User: The target is a MobA/VirD2-like nuclease domain-containing protein from Ruminococcus.

Target sequence: MAKVDVIRNTYGGLRYLRNALNYVTDERALNVWGYGVNPYDVNMAYNQMLATRQYFGKVSGNPLLHIVIAYDITVQDLATAARYGDFGARFFAERFQLLYCTHEKDFEYGHFHTHIIINAVSFVDGYMIQSGPEEMRAYCDYLETMIGQKCDFEFDNKATYNR

Starting binder: MSDRNDRRAARQIRATLRILSEEGRTPYEALVEFVDSRLYDILLAAGPSPEAIRELFDELIPDLSPEQQEEVRRRVERAIAAVEARRRR

Modelled complex:
Amino acid sequence: MAKVDVIRNTYGGLRYLRNALNYVTDERALNVWGYGVNPYDVNMAYNQMLATRQYFGKVSGNPLLHIVIAYDITVQDLATAARYGDFGARFFAERFQLLYCTHEKDFEYGHFHTHIIINAVSFVDGYMIQSGPEEMRAYCDYLETMIGQKCDFEFDNKATYNR
Amino acid sequence: MSDRNDRRAARQIRATLRILSEEGRTPYEALVEFVDSRLYDILLAAGPSPEAIRELFDELIPDLSPEQQEEVRRRVERAIAAVEARRRR
Repeated sequence: MAKVDVIRNTYGGLRYLRNALNYVTDERALNVWGYGVNPYDVNMAYNQMLATRQYFGKVSGNPLLHIVIAYDITVQDLATAARYGDFGARFFAERFQLLYCTHEKDFEYGHFHTHIIINAVSFVDGYMIQSGPEEMRAYCDYLETMIGQKCDFEFDNKATYNR
Repeated sequence: MSDRNDRRAARQIRATLRILSEEGRTPYEALVEFVDSRLYDILLAAGPSPEAIRELFDELIPDLSPEQQEEVRRRVERAIAAVEARRRR
């Protein structure tokens, strides 16, 4: 079973967005990629997300959604984890800028996992991303179809990169 | 300095080559595919320095034949030259 951690710590403002992007792309990060942002320069990715927020007048409020997909032991190599991570990222990519990366076992998760950092403001229309139980159940259903594992989610406020 | 960007790029390049290997490419096939498909964009994005990229590929190619090493180096230099030409505009 894959576990989806939905991290919704929204109170750090834009500094929180920068902190989240830097945190997930540290020395643990493999296969860093992005949609609607420069995946090769984290500072530029942050500035691109900020520009979208400024364009739509959303300079305050929730800066991001942070998804972690923790795969089960049937994922045995980086290529599979990276492919599943891209499937997980694509769900959001038509409407939201994001950066994602794959980690191997580390101090937070015991196996391959994907971090997805998503701008909370849509580049399409400026609407804020919705991540309630209904939306996250729909995401897990989509992900089950794409990766062939049962997926459940949990809301988590334990982001260590905030403050 | 861009030292942090150099290290991030190196990790991403090595991770991409690892993925291609896991998918069945030989070391030479993976290097050529990566350089042809990704290197220009990585360099253009104001990421790693050309010098850091040259050093990285010097570490990645020793097990290839001399002919293959030369081919990979040529492709790397072509990508660097293309980015430099683009930036002069």

Reply: All structures and effects on binding here are computed rather than measured, and rest on how a structure prediction model judges the interface.

User: What does A15S do to the binder?

Reply: Predicted affinity is about the same, so the starting sequence remains the working design. A15, in the binder's first helix, rests against target L30. Serine keeps that contact and adds a hydrogen bond to the backbone of target N31, perhaps just repaying the cost of taking its hydroxyl out of water.

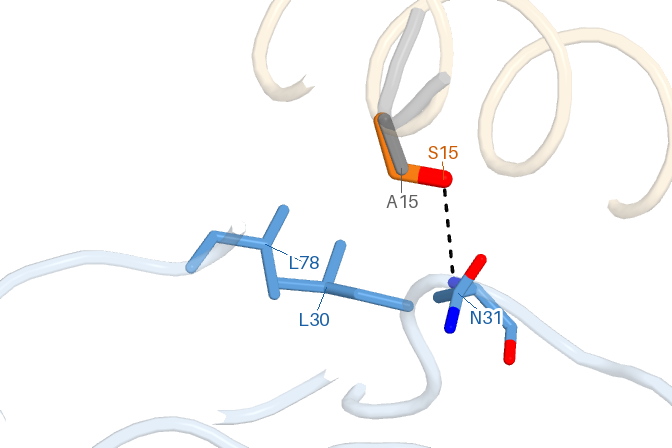
A15S beside target L30, N31 and L78, with the old side chain gray, the new one orange and target residues blue. Dashes in these pictures mark polar contacts in a single prediction; the text counts only contacts that most of the models share.

User: What about R18K+E22I+A45W?

Reply: This variant brings a large predicted loss and cannot be placed reliably on the target. Binder R18 normally touches target L78 and forms a salt bridge with E104. Binder E22 hydrogen-bonds to the backbone of target L78 and A79, while A45, in the binder's third helix, meets target N38 and Y40. Shorter reach, lost hydrogen bonds and added bulk could each contribute.

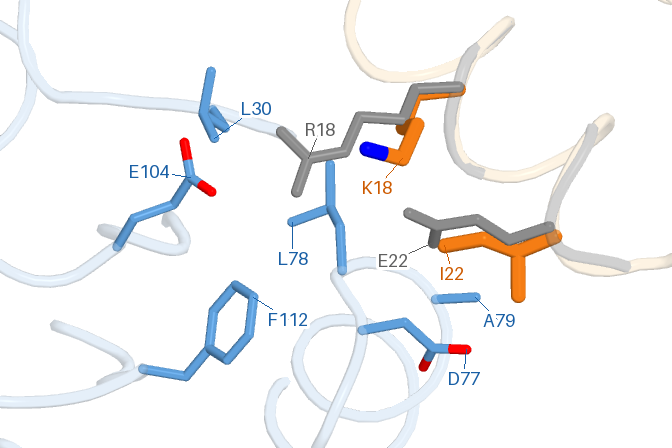
E22I and R18K, overlaid on the earlier pose, near target L78, A79 and E104.

User: How does R38W fare?

Reply: It is predicted to destabilize the complex severely. Binder R38 lies against target W33, but with tryptophan there, no dependable binding arrangement emerges. Although two aromatic rings can stack, a rigid indole may not fit where the flexible arginine does.

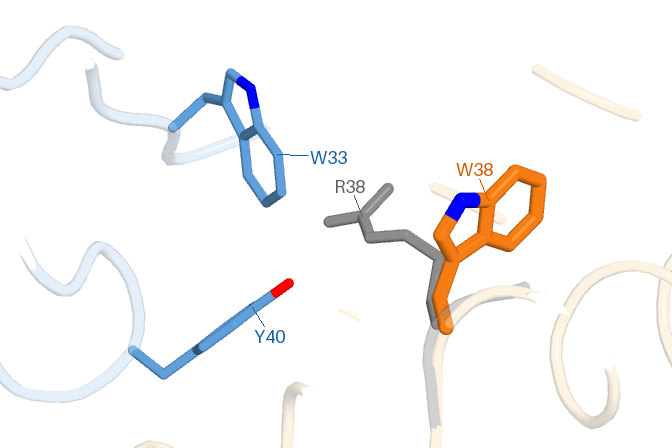
R38W, superimposed on the earlier pose, beside target W33 and Y40.

User: And E22W?

Reply: Predicted affinity is far lower, and the binder's position becomes uncertain. Binder E22 sits near the like-charged target D77, so replacing it might seem attractive. However, its carboxylate can accept hydrogen bonds from the backbone of target L78 and A79. Tryptophan cannot, which may outweigh any relief from repulsion.

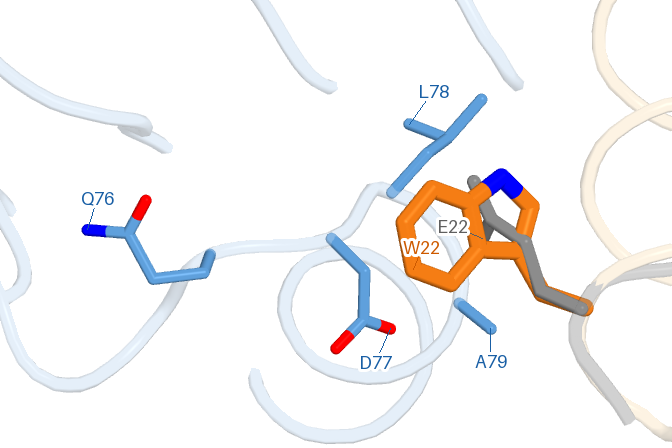
E22W beside target D77, L78 and A79.

User: What happens with I19K?

Reply: The result is a large predicted loss, with no trustworthy model of the complex. Binder I19 nestles against target N31, L78 and A79. Lysine would bring a charge into this largely nonpolar patch, probably without a partner to compensate.

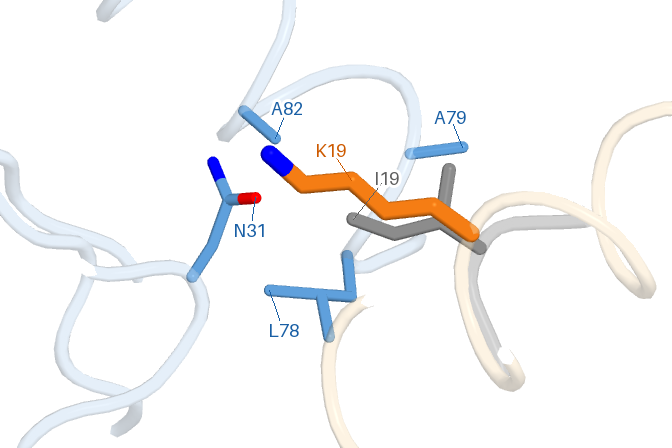
I19K, overlaid on the earlier pose, among target N31, L78, A79 and A82.

User: How about R11L+I42V+A46I?

Reply: Together they are predicted to destabilize the complex greatly. Binder L11 still touches target E27 but lacks arginine's hydrogen bond to the D26 backbone. Binder V42 stays against target Y40, and I46 now reaches that ring, where alanine only grazed target D41. Binder R8 also leaves target V42. Weaker anchoring of the first helix may be responsible, though no mutation is isolated.

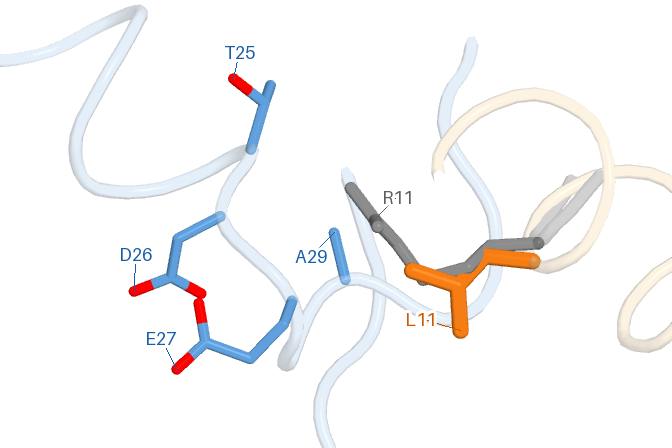
R11L near target T25, D26, E27 and A29.

User: What does A15V do?

Reply: Predicted affinity is lower. Valine touches target N31 as well as L30, and binder D41 gains contact with target Y40. But binder R8 loses target V42, and binder R11 loses target D26 and E27. The branched side chain may nudge the helix away from those partners.

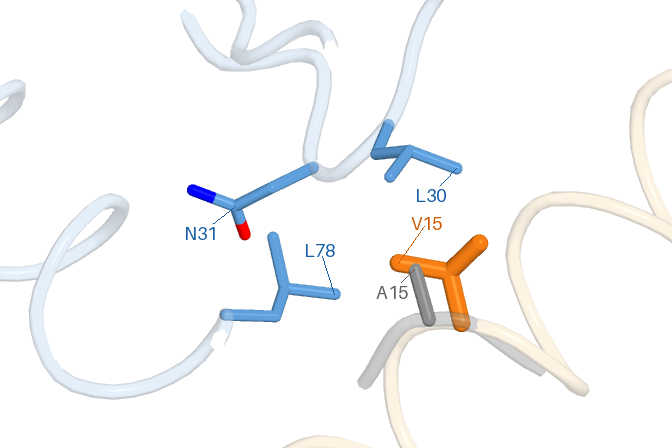
A15V beside target L30, N31 and L78.

User: And I19T?

Reply: A large predicted loss follows, and the binder has no well-defined placement. Threonine is branched like isoleucine, but smaller and polar, so it probably covers target L78 and A79 poorly. As with lysine, the result suggests that this site needs nonpolar packing.

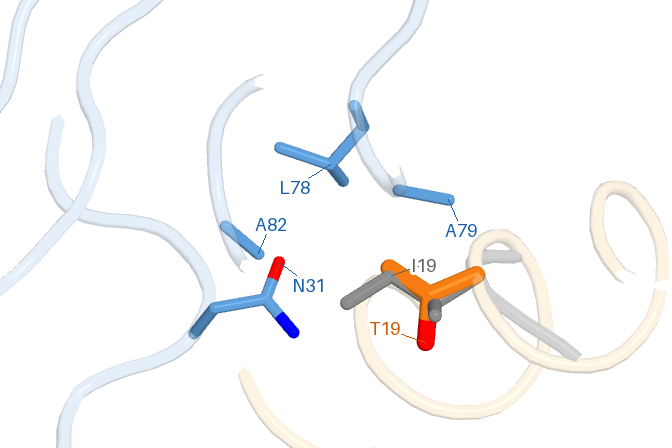
I19T among target N31, L78, A79 and A82.

User: What comes of A15V+I42L+A45V?

Reply: Predicted affinity falls sharply. Binder V15 again adds contact with target N31, and binder R8 and R11 lose the same contacts as with A15V alone. Binder L42 and V45 both touch target Y40, but position 45 trades its backbone hydrogen bond to target N38 for simple packing. The loss exceeds that of A15V, suggesting a further cost from the third-helix pair.

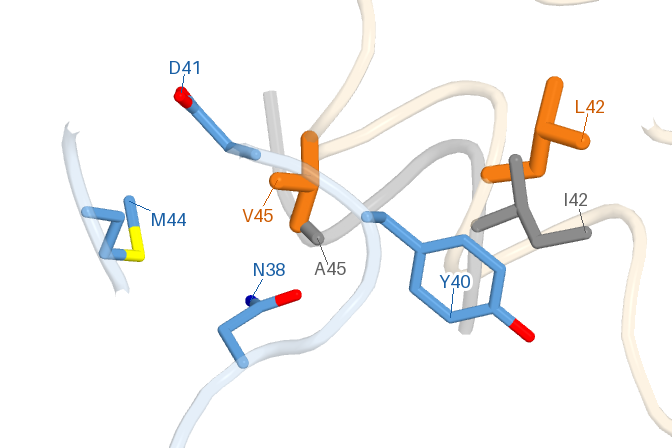
A45V and I42L near target N38, Y40, D41 and M44.

User: What about R18E+E22V+R38T?

Reply: This variant is predicted to destabilize the complex heavily, leaving its geometry unresolved. Binder E18 would face target E104 with a like charge in place of a salt bridge. Binder V22 cannot make glutamate's hydrogen bonds, and T38 may be too short to reach target W33. Their separate costs are unknown.

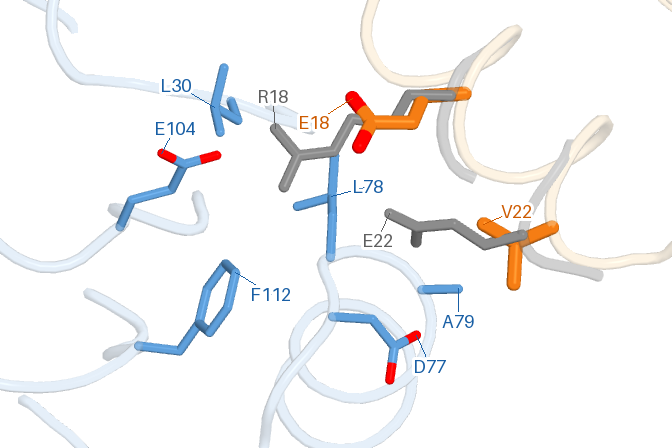
E22V and R18E near target D77, L78, A79 and E104.

User: And R11E+Q12E+R38Q?

Reply: Predicted affinity is much lower, with no credible docked arrangement. In the working design, binder R11 meets target D26 and E27, Q12 touches target V32, and R38 touches target W33. Two new carboxylates near an acidic target loop could be repelled, although R38Q may contribute too.

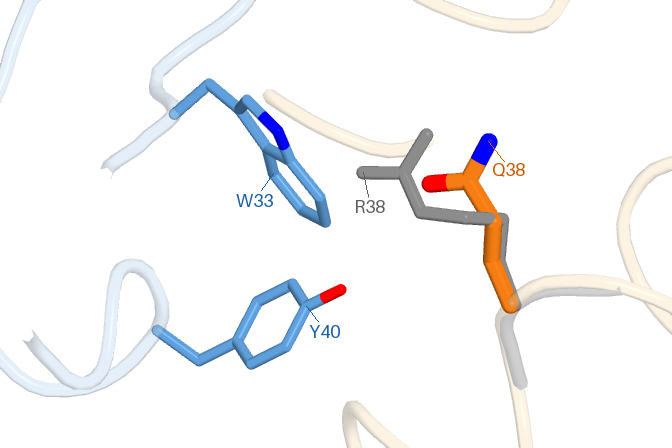
R38Q, superimposed on the earlier pose, beside target W33 and Y40.

User: How does A15F fare?

Reply: It gives a large predicted loss, and its contacts cannot be assigned reliably. Alanine's place against target L30 seems to offer little room: serine is tolerated, valine costs something, and a phenyl ring costs much more.

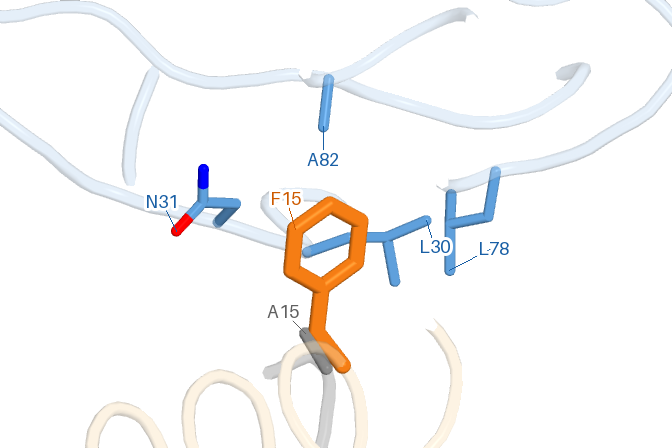
A15F among target L30, N31, L78 and A82.

User: What happens with R8T+R18K+I19M?

Reply: Predicted affinity drops steeply, and the binding mode is unclear. Binder R8 normally hydrogen-bonds to the backbone of target T25 and touches V42, a reach threonine probably lacks. Binder K18 keeps its charge and M19 stays nonpolar, but their shapes may suit target E104 and L78 less well. Any of the three could be responsible.

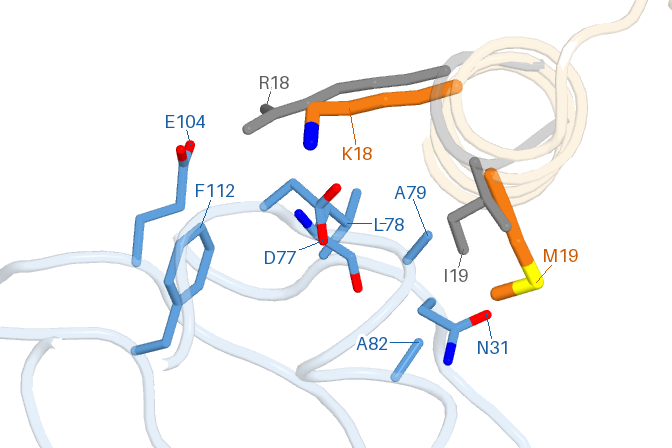
I19M and R18K, overlaid on the earlier pose, near target N31, L78, A79 and E104.

User: What does Q12N do?

Reply: It is a predicted gain, and this variant becomes the working design. Binder Q12 simply leans on target V32, whereas asparagine touches both N31 and V32 and hydrogen-bonds to their backbone. Being one carbon shorter apparently positions the amide better. Binder R8 and R11 also gain hydrogen bonds to target T25, while binder R38 loses contact with target W33.

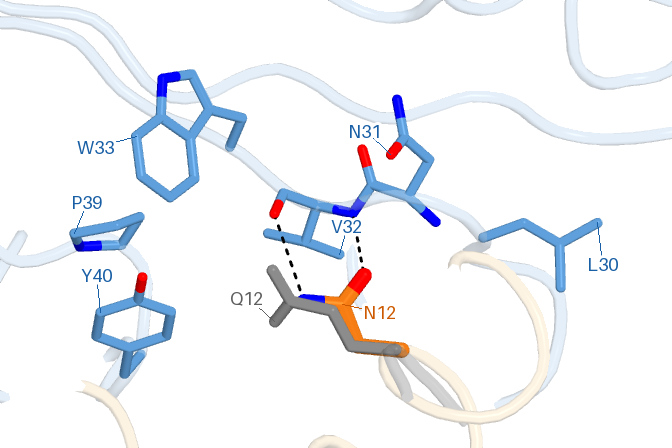
Q12N near target N31, V32, W33 and Y40.

User: What about adding A15S+L39R+I42A?

Reply: The combination is predicted to stabilize the complex further, and all three join Q12N in the working design. Binder L39 had no consistent partner, but arginine hydrogen-bonds to target N31 and the V32 backbone and lies against W33. Binder S15 adds its bond to the target N31 backbone. Binder A42 still touches target Y40, and its backbone now bonds to target N38.

Elsewhere, binder N12 and L43 reach target Y40, and I19 reaches target A82. Binder R8 loses target N22 and V42, and R11 loses its bond to target T25. Since A15S was neutral in the starting design, the third-helix mutations may matter more, but none can be credited alone.

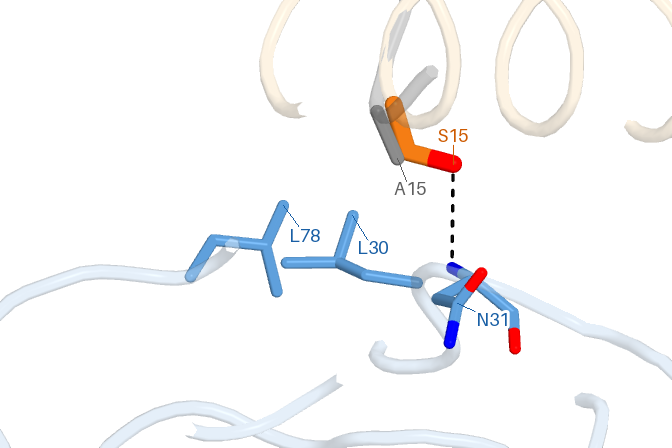
A15S beside target L30, N31 and L78.

User: And N5Q?

Reply: Predicted affinity is essentially unchanged, and the mutation is not kept. Neither asparagine nor glutamine at this early position in the binder's first helix makes a lasting contact with the target, which probably explains the indifference.

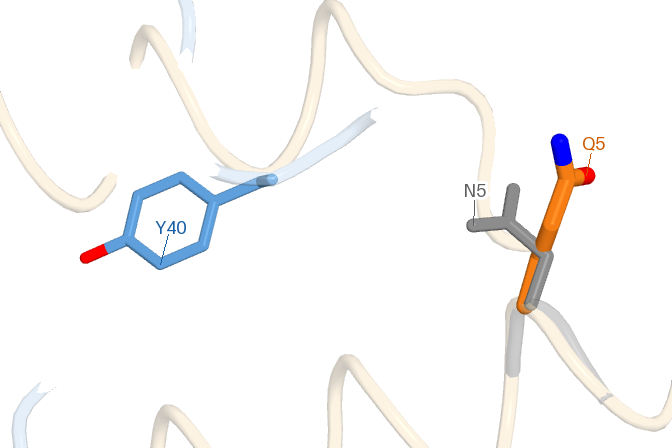
N5Q shown with target Y40.

User: How does L43M fare?

Reply: It produces a predicted loss, so leucine stays. Both side chains touch target Y40, but with methionine, binder R39 loses its hydrogen bonds to target N31 and V32, and binder A42 loses its bond to target N38. Binder R8 regains target N22 and V42, and R11 regains target T25, apparently without making up the difference. The longer side chain may shift the third helix.

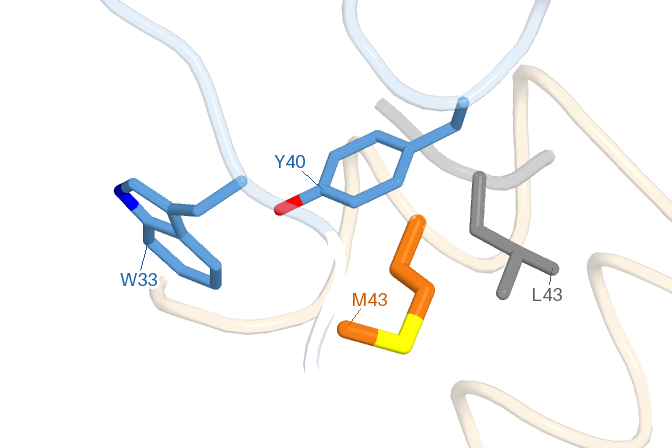
L43M beside target W33 and Y40.

User: Which design comes out best overall?

Reply: The design carrying Q12N+A15S+L39R+I42A, which has higher predicted affinity than the start and a confidently modelled interface.

Final binder: MSDRNDRRAARNIRSTLRILSEEGRTPYEALVEFVDSRRYDALLAAGPSPEAIRELFDELIPDLSPEQQEEVRRRVERAIAAVEARRRR

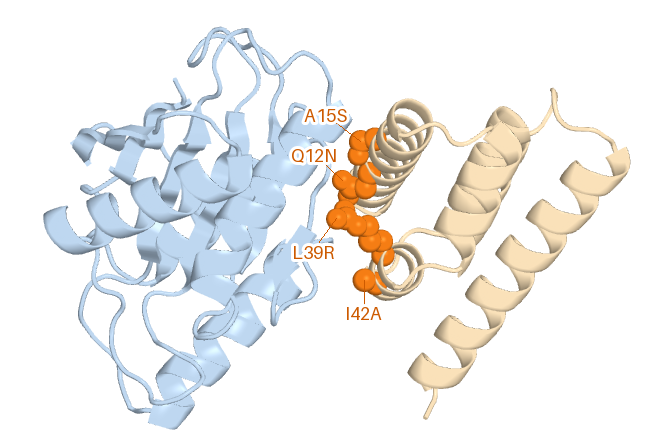
The whole final complex, with the target pale blue, the binder pale orange and the side chains of Q12N+A15S+L39R+I42A as orange spheres.

User: What does this target want from a binder?

Reply: The predictions favor hydrogen bonds to the backbone of its loops, combined with close packing around target L78 and Y40.

On the binder's first helix, that means asparagine at 12 beside target V32, a small residue at 15 against target L30, nonpolar I19 over target L78 and A79, and E22 bonding to their backbone. Binder R11 by target D26 and E27, and R18 paired with target E104, also appear useful, though they change only in combinations.

On the third helix, the predictions favor R39 reaching target N31, V32 and W33, together with a small A42 and with L43 against target Y40.

They disfavor bulk at binder position 15, lysine or threonine at 19, tryptophan at 22 or 38, methionine at 43, and possibly acidic residues at 11, 12 or 18.